User: The target is SAP18, a histone deacetylase complex subunit from Cafeteria roenbergensis: MAAEPVDRLKVTPTLLRTFVWAGAADLTTSRYDRAPSRLPEGEVHLHVWSDATLRELAELVKAVCSSARQRAAVLHMSLAYPDRTGRFKLRAIGSPAAASAEEADSATLASVGYEAGDMLDVRVELVSGTPA

The starting design is a 73-residue minibinder: SPPYEQYAERNYPRGELPSALAMAKTALEIAIRNYEEAKRAGASEKEIRRLKRNVERFRSLYEAIKRRVEAAQ

In silico complex, binder last:
Amino acid sequence: MAAEPVDRLKVTPTLLRTFVWAGAADLTTSRYDRAPSRLPEGEVHLHVWSDATLRELAELVKAVCSSARQRAAVLHMSLAYPDRTGRFKLRAIGSPAAASAEEADSATLASVGYEAGDMLDVRVELVSGTPA
Amino acid sequence: SPPYEQYAERNYPRGELPSALAMAKTALEIAIRNYEEAKRAGASEKEIRRLKRNVERFRSLYEAIKRRVEAAQ
């Protein structure tokens, strides 16, 4: 969908298959390297339009995942999609904080190159200073 | 059938409807809260219009799922 189409105001959302997890950053891609084309655990479904911002995605993830609601959480977001060989590629698109918005969070799915069929990987990291 | 009902039918078989309804209601509440908070904070007119459109979109989704739940009862 192109940004700001006039007569396309009744565009329905796309189902964004989203995988939420915690762990070391260098494990992100290996979670998708499982043959035969197995997807990781932690799948949740978000309904999105192409003008959705990373902040809005963060709020939706927080609504469905308790670990993402922690005050010190940072939500590292990557688009996951298969290449021509069937292997998944992950491309980082941003890292909104769970508790506070920043200007970078206003990037939209369209602006980061989202295409229908792409999935979302969200790695939850608790940054230093987290209350016990 | 309206586009949002078709979307809901495609994505939510009858057995998943109660959880889908709860999720859609939560998403709508978040959209409304974001819209109201932006108005109180004095956000730009462009941002307020975008957030209002988002409320309308999530309301349409919520209502479509709700109608499917009611039809299944």

How does it sit?

Advisor: All structures and outcomes here are computed, not measured. Binder helix 1 lays Tyr4 and Tyr7 against target Thr12 and Pro13. Helix 2 meets the target helix bearing Glu59 and Val64, while helix 3 covers target His47 and Trp49 and forms salt bridges nearby. Each trial changes the reference, the best binder so far.

User: Binder Tyr7 hydrogen-bonds to target His47 and the Leu15 backbone, Lys52 has no steady contact, and Arg57 pairs with target Asp51. Does Tyr7Leu + Lys52Arg + Arg57Asp reduce affinity?

Advisor: Yes, predicted affinity falls sharply, with no reliable pose. Leucine cannot make those hydrogen bonds, and aspartate may repel target Asp51, but the effects are inseparable.

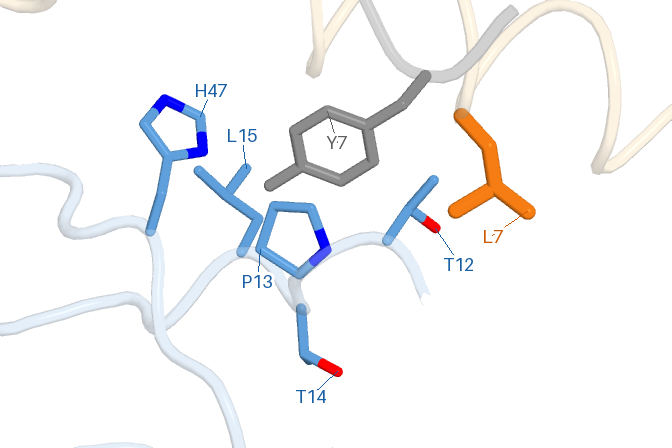
Tyr7Leu overlaid on the earlier pose near target Leu15 and His47, with the old side chain gray, the new orange and target residues blue. Each close-up shows one of several predicted models, with close polar atoms joined by dashes; the discussion ignores those that don't recur across predictions.

User: Arg50 forms a salt bridge with target Glu56. Could Arg50Phe boost binding?

Advisor: No, it is predicted to reduce binding greatly, and the pose becomes uncertain. A neutral ring is presumably a poor partner for this acidic patch.

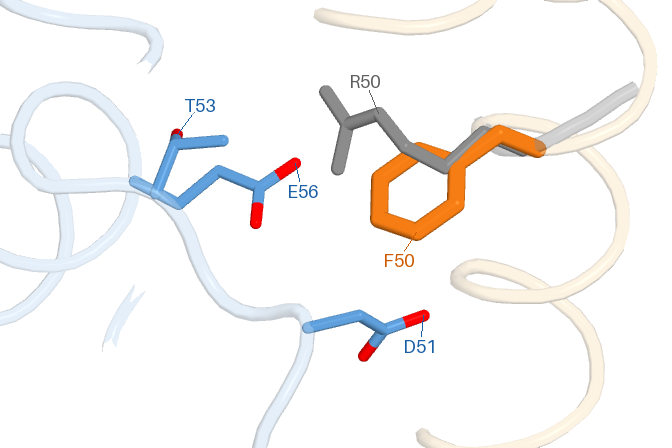
Arg50Phe overlaid on the earlier pose near target Asp51 and Glu56.

User: Besides pairing with target Asp51, Arg57 rests on Trp49. Would Arg57Lys help or hurt?

Advisor: Hurt badly, in the prediction, leaving no dependable pose. Charge alone seems insufficient, and lysine may cover the tryptophan less well.

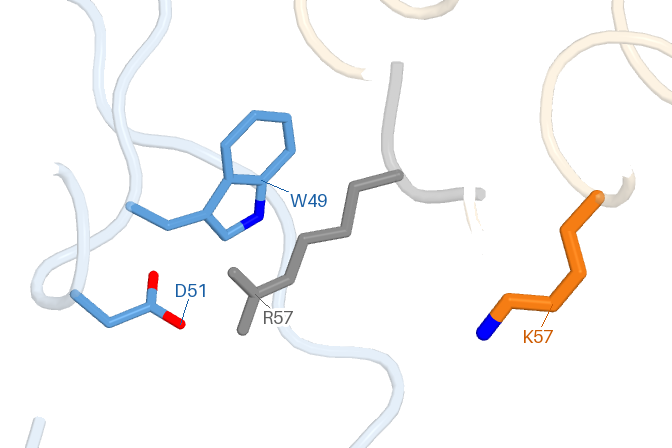
Arg57Lys overlaid on the earlier pose near target Trp49 and Asp51.

User: Arg33 pairs with target Glu59, as Arg57 does with Asp51. Does Arg33Tyr + Arg57Met reduce affinity?

Advisor: Yes, predicted affinity decreases, and the placement is doubtful. Giving up these salt bridges without compensating packing could explain it.

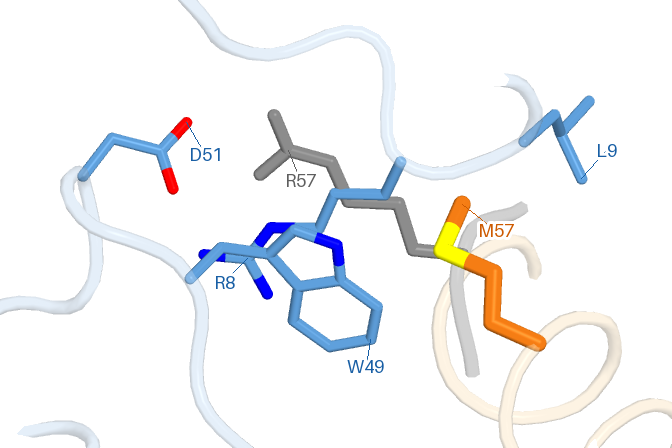
Arg57Met near target Trp49 and Asp51.

User: Tyr4 touches target Thr12, Pro13 and Trp49, Ile30 touches Glu59, and Arg57 touches Trp49 and Asp51. Could Tyr4Trp + Ile30Tyr + Arg57Leu boost binding?

Advisor: Yes, predicted binding improves, and this becomes the reference. The pose shifts: Trp4 lies on target Pro13 and Trp49, Leu57 on Trp49, and Tyr30 on Lys62, Ala63 and Arg69. The binder's N-terminus also catches target Leu9. Nonpolar packing seems to outweigh the lost salt bridges, though no change earns individual credit.

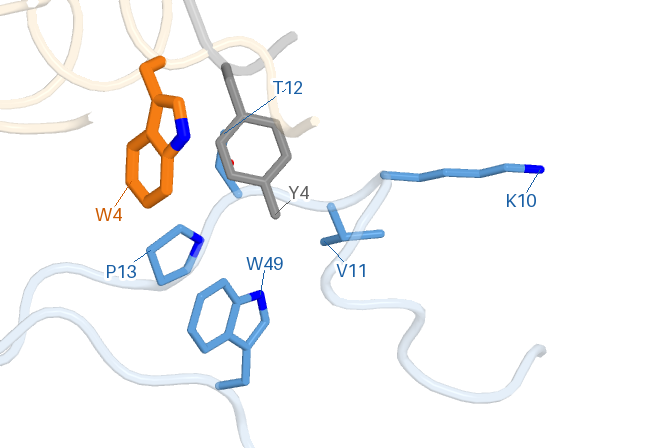
Tyr4Trp near target Pro13 and Trp49.

User: Pro3 sits against target Thr12. Would Pro3Tyr help or hurt?

Advisor: Hurt, by a large predicted margin, with no trustworthy pose. Proline may shape the start of helix 1, or tyrosine may be too bulky.

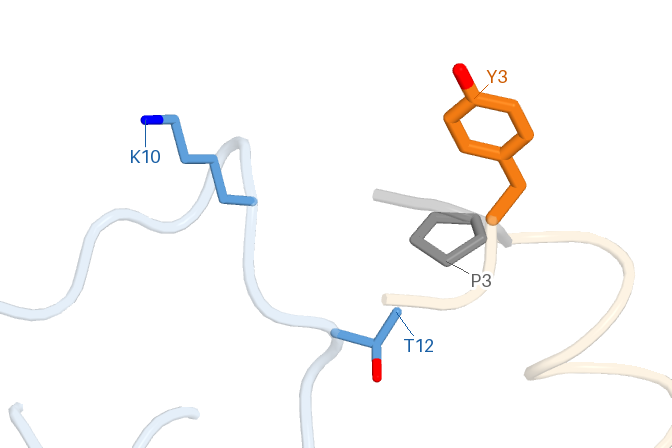
Pro3Tyr near target Lys10 and Thr12.

User: Ser1 bonds backbone to backbone with target Leu9, Asn11 touches Leu15, and Phe58 touches Leu60. Does Ser1Val + Asn11Val + Phe58Met reduce affinity?

Advisor: Yes, modelled affinity drops, and the pose is unresolved. Replacing a rigid ring with flexible methionine might loosen the packing, but either valine could also be responsible.

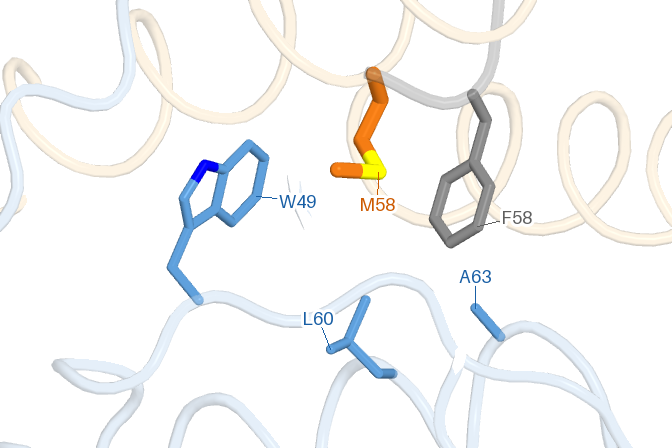
Phe58Met near target Trp49 and Leu60.

User: Met23 lies on target Val44 and His45, and Leu57 on Trp49. Could Met23Gly + Leu57Asn boost binding?

Advisor: No, it is expected to weaken binding severely, and no convincing pose emerges. Both changes strip away hydrophobic surface, and glycine may also destabilize helix 2.

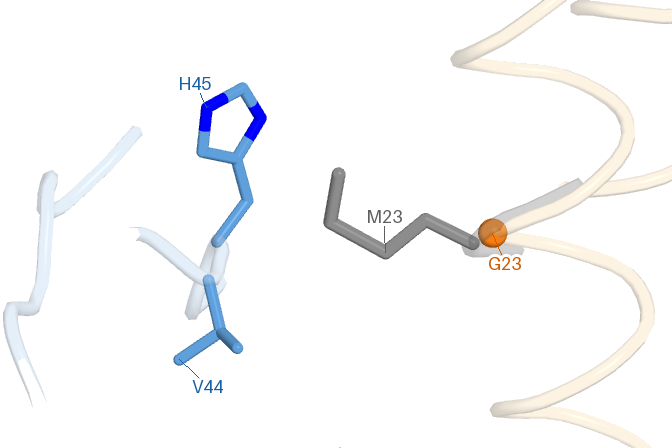
Met23Gly overlaid on the earlier pose near target Val44 and His45.

User: Tyr12 hydrogen-bonds to target His45 and touches His47, while Tyr30 covers Lys62, Ala63 and Arg69. Would Tyr12Ile + Tyr30Ile help or hurt?

Advisor: Hurt considerably, by prediction, with the binder's position uncertain. Isoleucine offers neither tyrosine's reach nor its hydroxyl, which could matter at either site.

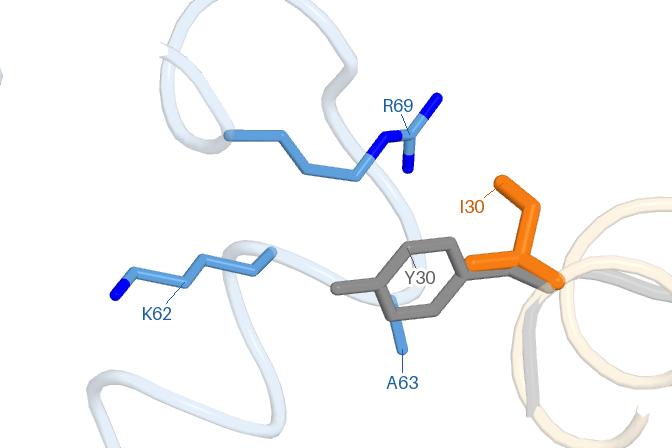
Tyr30Ile overlaid on the earlier pose near target Lys62, Ala63 and Arg69.

User: Pro2 touches target Leu9, Val11 and Thr12, and Leu57 touches Trp49. Does Pro2Gly + Leu57Tyr reduce affinity?

Advisor: Yes, predicted affinity declines. Tyr57 adds contacts with target Arg8, His47 and Leu60, including a hydrogen bond to the His47 backbone. But Gly2 holds nothing steadily and Ser1 releases target Leu9, so a looser N-terminus may outweigh those gains.

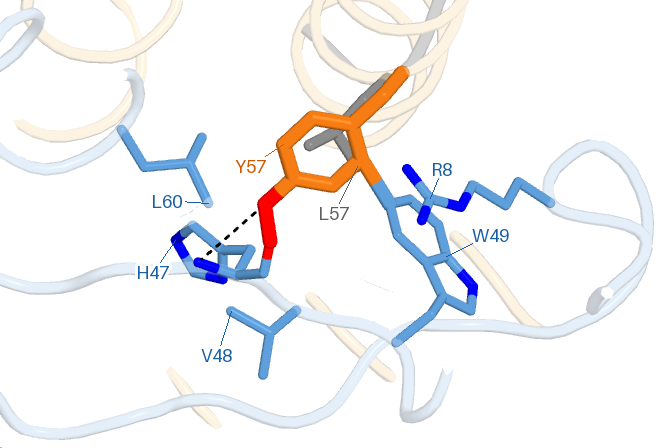
Leu57Tyr near target His47 and Trp49, with the old binder overlaid on the new pose.

User: Tyr30 still rests on target Lys62, Ala63 and Arg69. Could Tyr30Met boost binding?

Advisor: Yes, computed binding strengthens, and this becomes the reference. Met30 reaches target Val64 and Cys65, and binder Phe58 also gains Val64. A flexible nonpolar chain may suit that hydrophobic patch in this pose.

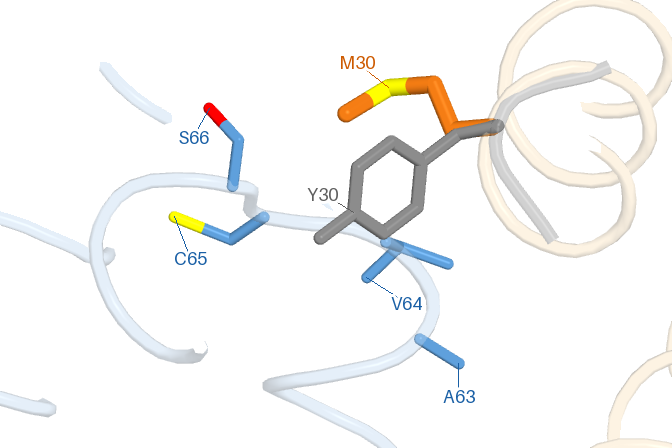
Tyr30Met near target Val64 and Cys65, with the old binder overlaid on the new pose.

User: Met23 now touches target His45, and Asn54 touches target Leu60. Would Met23Gln + Asn54Leu help or hurt?

Advisor: Hurt heavily, as modelled. Gln23 only grazes target Glu43, Val44 and His45, and Leu54 hardly reaches target Leu60. Both seem to fit less snugly than the residues they replace.

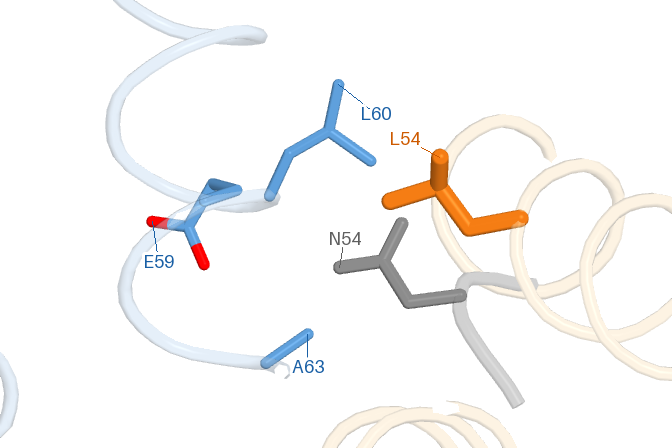
Asn54Leu near target Leu60 and Ala63.

User: Ala27 just brushes target Val64, and Ser60 has no steady partner. Does Ala27His + Ser60Leu reduce affinity?

Advisor: No, predicted affinity rises greatly, giving a new reference with a shifted pose. His27 hydrogen-bonds to the target's His45 backbone and fits against its Leu60 and Val64. The binder's own Leu60 merely grazes target Leu9. Histidine plausibly fills space between the target's strand and helix, but its contribution is not isolated.

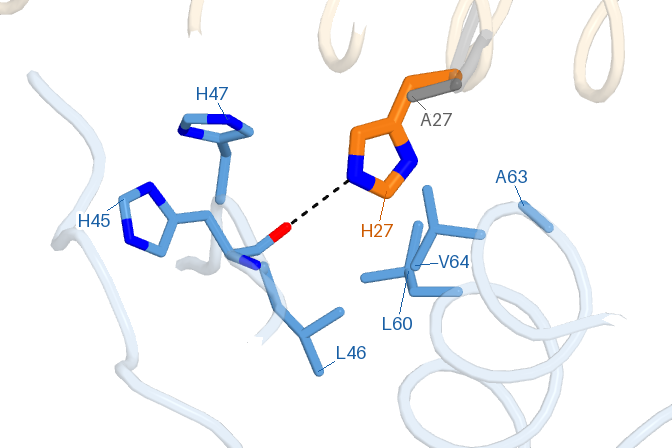
Ala27His near target His45, Leu60 and Val64, with the old binder overlaid on the new pose.

User: Trp4 covers target Pro13 and Trp49, Tyr7 bonds to Leu15 and His47, and Tyr12 to His45. Could Trp4Tyr + Tyr7Phe + Tyr12Ile boost binding?

Advisor: No, it is predicted to cut binding sharply. Tyr4 keeps its packing and bonds to the target's Arg8 backbone, but Phe7 lacks the hydrogen bonds and Ile12 loses steady contact. Weaker anchoring on the target histidines is a plausible cause.

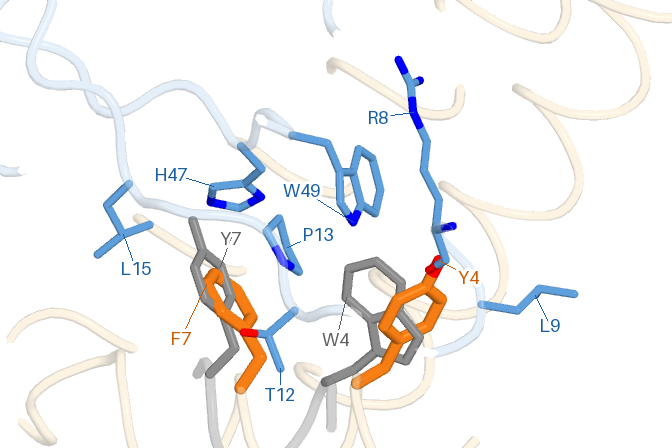
Tyr7Phe and Trp4Tyr near target Pro13, His47 and Trp49.

User: Tyr7 spans target Thr12 to Leu15 and His47, Met30 touches Ala63, and Ser44 has no steady contact. Would Tyr7Ile + Met30Tyr + Ser44Arg help or hurt?

Advisor: Hurt, according to the prediction. Tyr30 spreads across target Glu59, Lys62, Ala63 and Arg69, but Ile7 and Arg44 find no lasting partner. Binder Trp4 also leaves target Pro13 and Trp49, suggesting that helix 1 loses its seat.

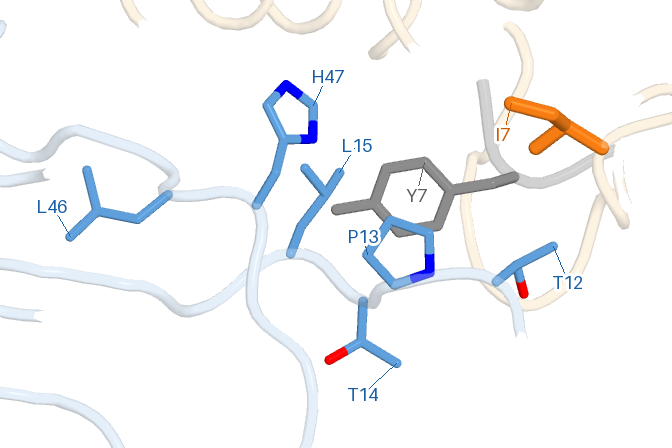
Tyr7Ile near target Pro13, Leu15 and His47.

User: Thr26 touches target Val64, and Met30 touches Ala63. Does Thr26Met + Met30Tyr reduce affinity?

Advisor: No, modelled affinity increases, and this pair is carried forward. Met26 lies on target Val64, Tyr30 covers Lys62 and Ala63, and binder His27 gains Ala63. Methionine beat tyrosine at 30 earlier, so the preference may depend on pose and neighbors, or Met26 may supply the gain.

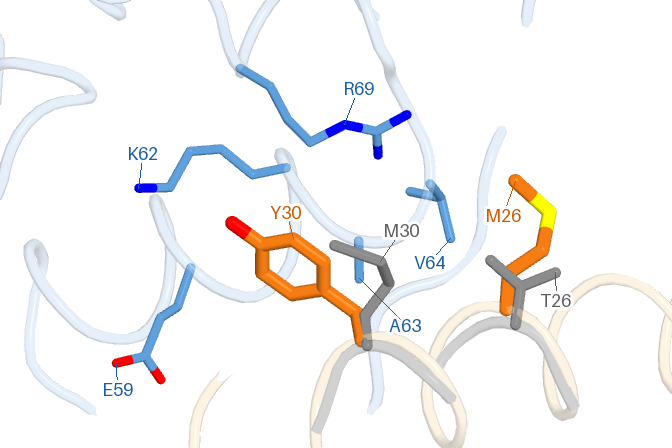
Met30Tyr and Thr26Met near target Lys62, Ala63 and Val64.

User: Tyr7 retains its bonds to target Leu15 and His47, and Met26 rests on Val64. Could Tyr7Phe + Met26Arg boost binding?

Advisor: No, it is expected to lower binding substantially. Phe7 still packs but cannot hydrogen-bond, Arg26 only skims target Ala63, and binder Tyr12 and Met23 leave target His45. The missing hydroxyl and a charge beside a hydrophobic patch could both contribute.

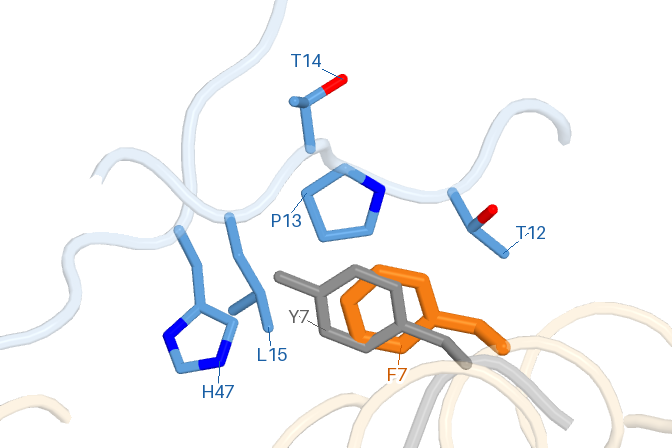
Tyr7Phe near target Leu15 and His47.

User: Asn34 and Leu51 graze target Glu59, while Glu47 sits near it and pairs with target Arg55. Would Asn34Glu + Glu47Lys + Leu51Ile help or hurt?

Advisor: Hurt, the prediction suggests. Lys47 pairs with target Glu102 instead, Glu34 brings negative charge beside target Glu59, and Ile51 loses contact. Binder Arg50 also loses its bridge to target Glu56, so the charges seem less well matched overall.

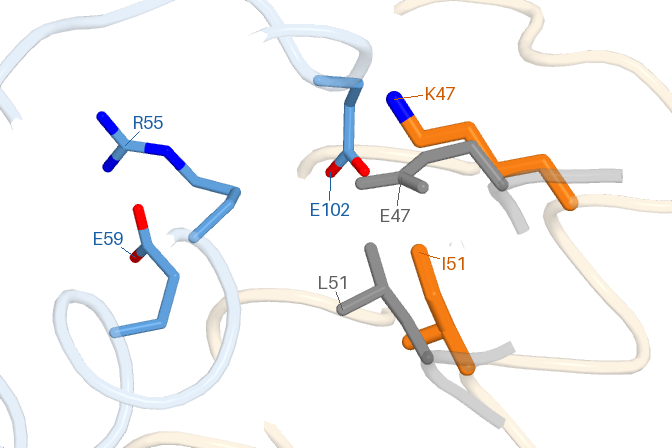
Glu47Lys and Leu51Ile near target Arg55, Glu59 and Glu102.

User: Met23 contacts target Val44, His45 and Val64, Tyr30 covers Lys62 and Ala63, and Leu51 grazes Glu59. Does Met23Glu + Tyr30Asn + Leu51Ile reduce affinity?

Advisor: Yes, predicted affinity falls steeply. Glu23 scarcely meets target Val44 and His45, Asn30 keeps only Ala63, and Ile51 has no steady contact. Polar replacements probably cover this largely nonpolar surface poorly.

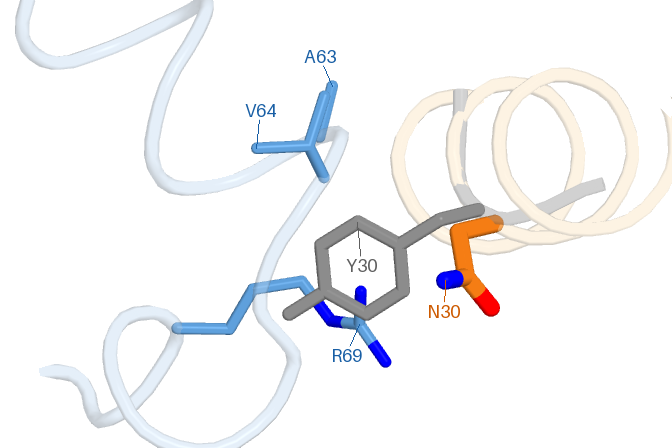
Tyr30Asn near target Ala63 and Val64, with the old binder overlaid on the new pose.

User: Which design is best overall?

Advisor: The one carrying Tyr4Trp + Thr26Met + Ala27His + Ile30Tyr + Arg57Leu + Ser60Leu. It is predicted to bind far better than the start, with a confidently modelled interface: SPPWEQYAERNYPRGELPSALAMAKMHLEYAIRNYEEAKRAGASEKEIRRLKRNVELFRLLYEAIKRRVEAAQ

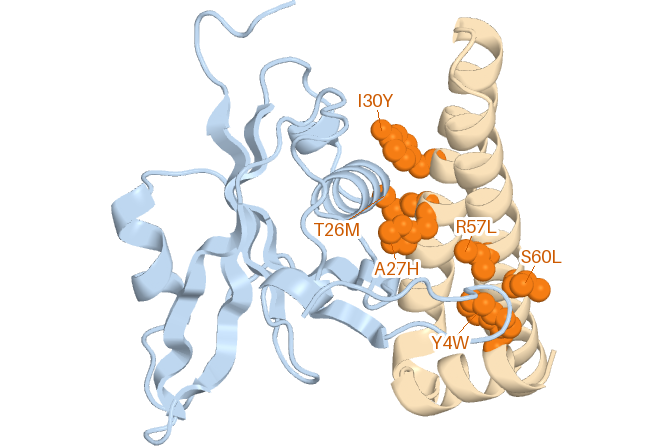
The final complex, target pale blue and binder pale orange, with side chains that differ from the start as orange spheres.

User: What does this target want from a binder?

Advisor: The predictions favor broad nonpolar packing anchored by hydrogen bonds, though most changes come in groups, leaving individual roles inferred. Binder Tyr7 offers a ring and hydroxyl to target His47 and the Leu15 backbone, and Tyr12 does likewise for His45. Trp4 and Leu57 cover target Trp49, with Phe58 against target His47 and Leu60.

On helix 2, they favor methionines at 23 and 26 around target Val64, His27 bonding to the target's His45 backbone, and tyrosine or methionine at 30, depending on context. At the edge, binder Arg50 pairs with target Glu56 and Glu59, and Glu47 with target Arg55.

They argue against replacing Tyr7, Tyr12 or the N-terminal prolines, putting glycine or polar residues at 23 or arginine at 26, and adding negative charge beside target Glu59.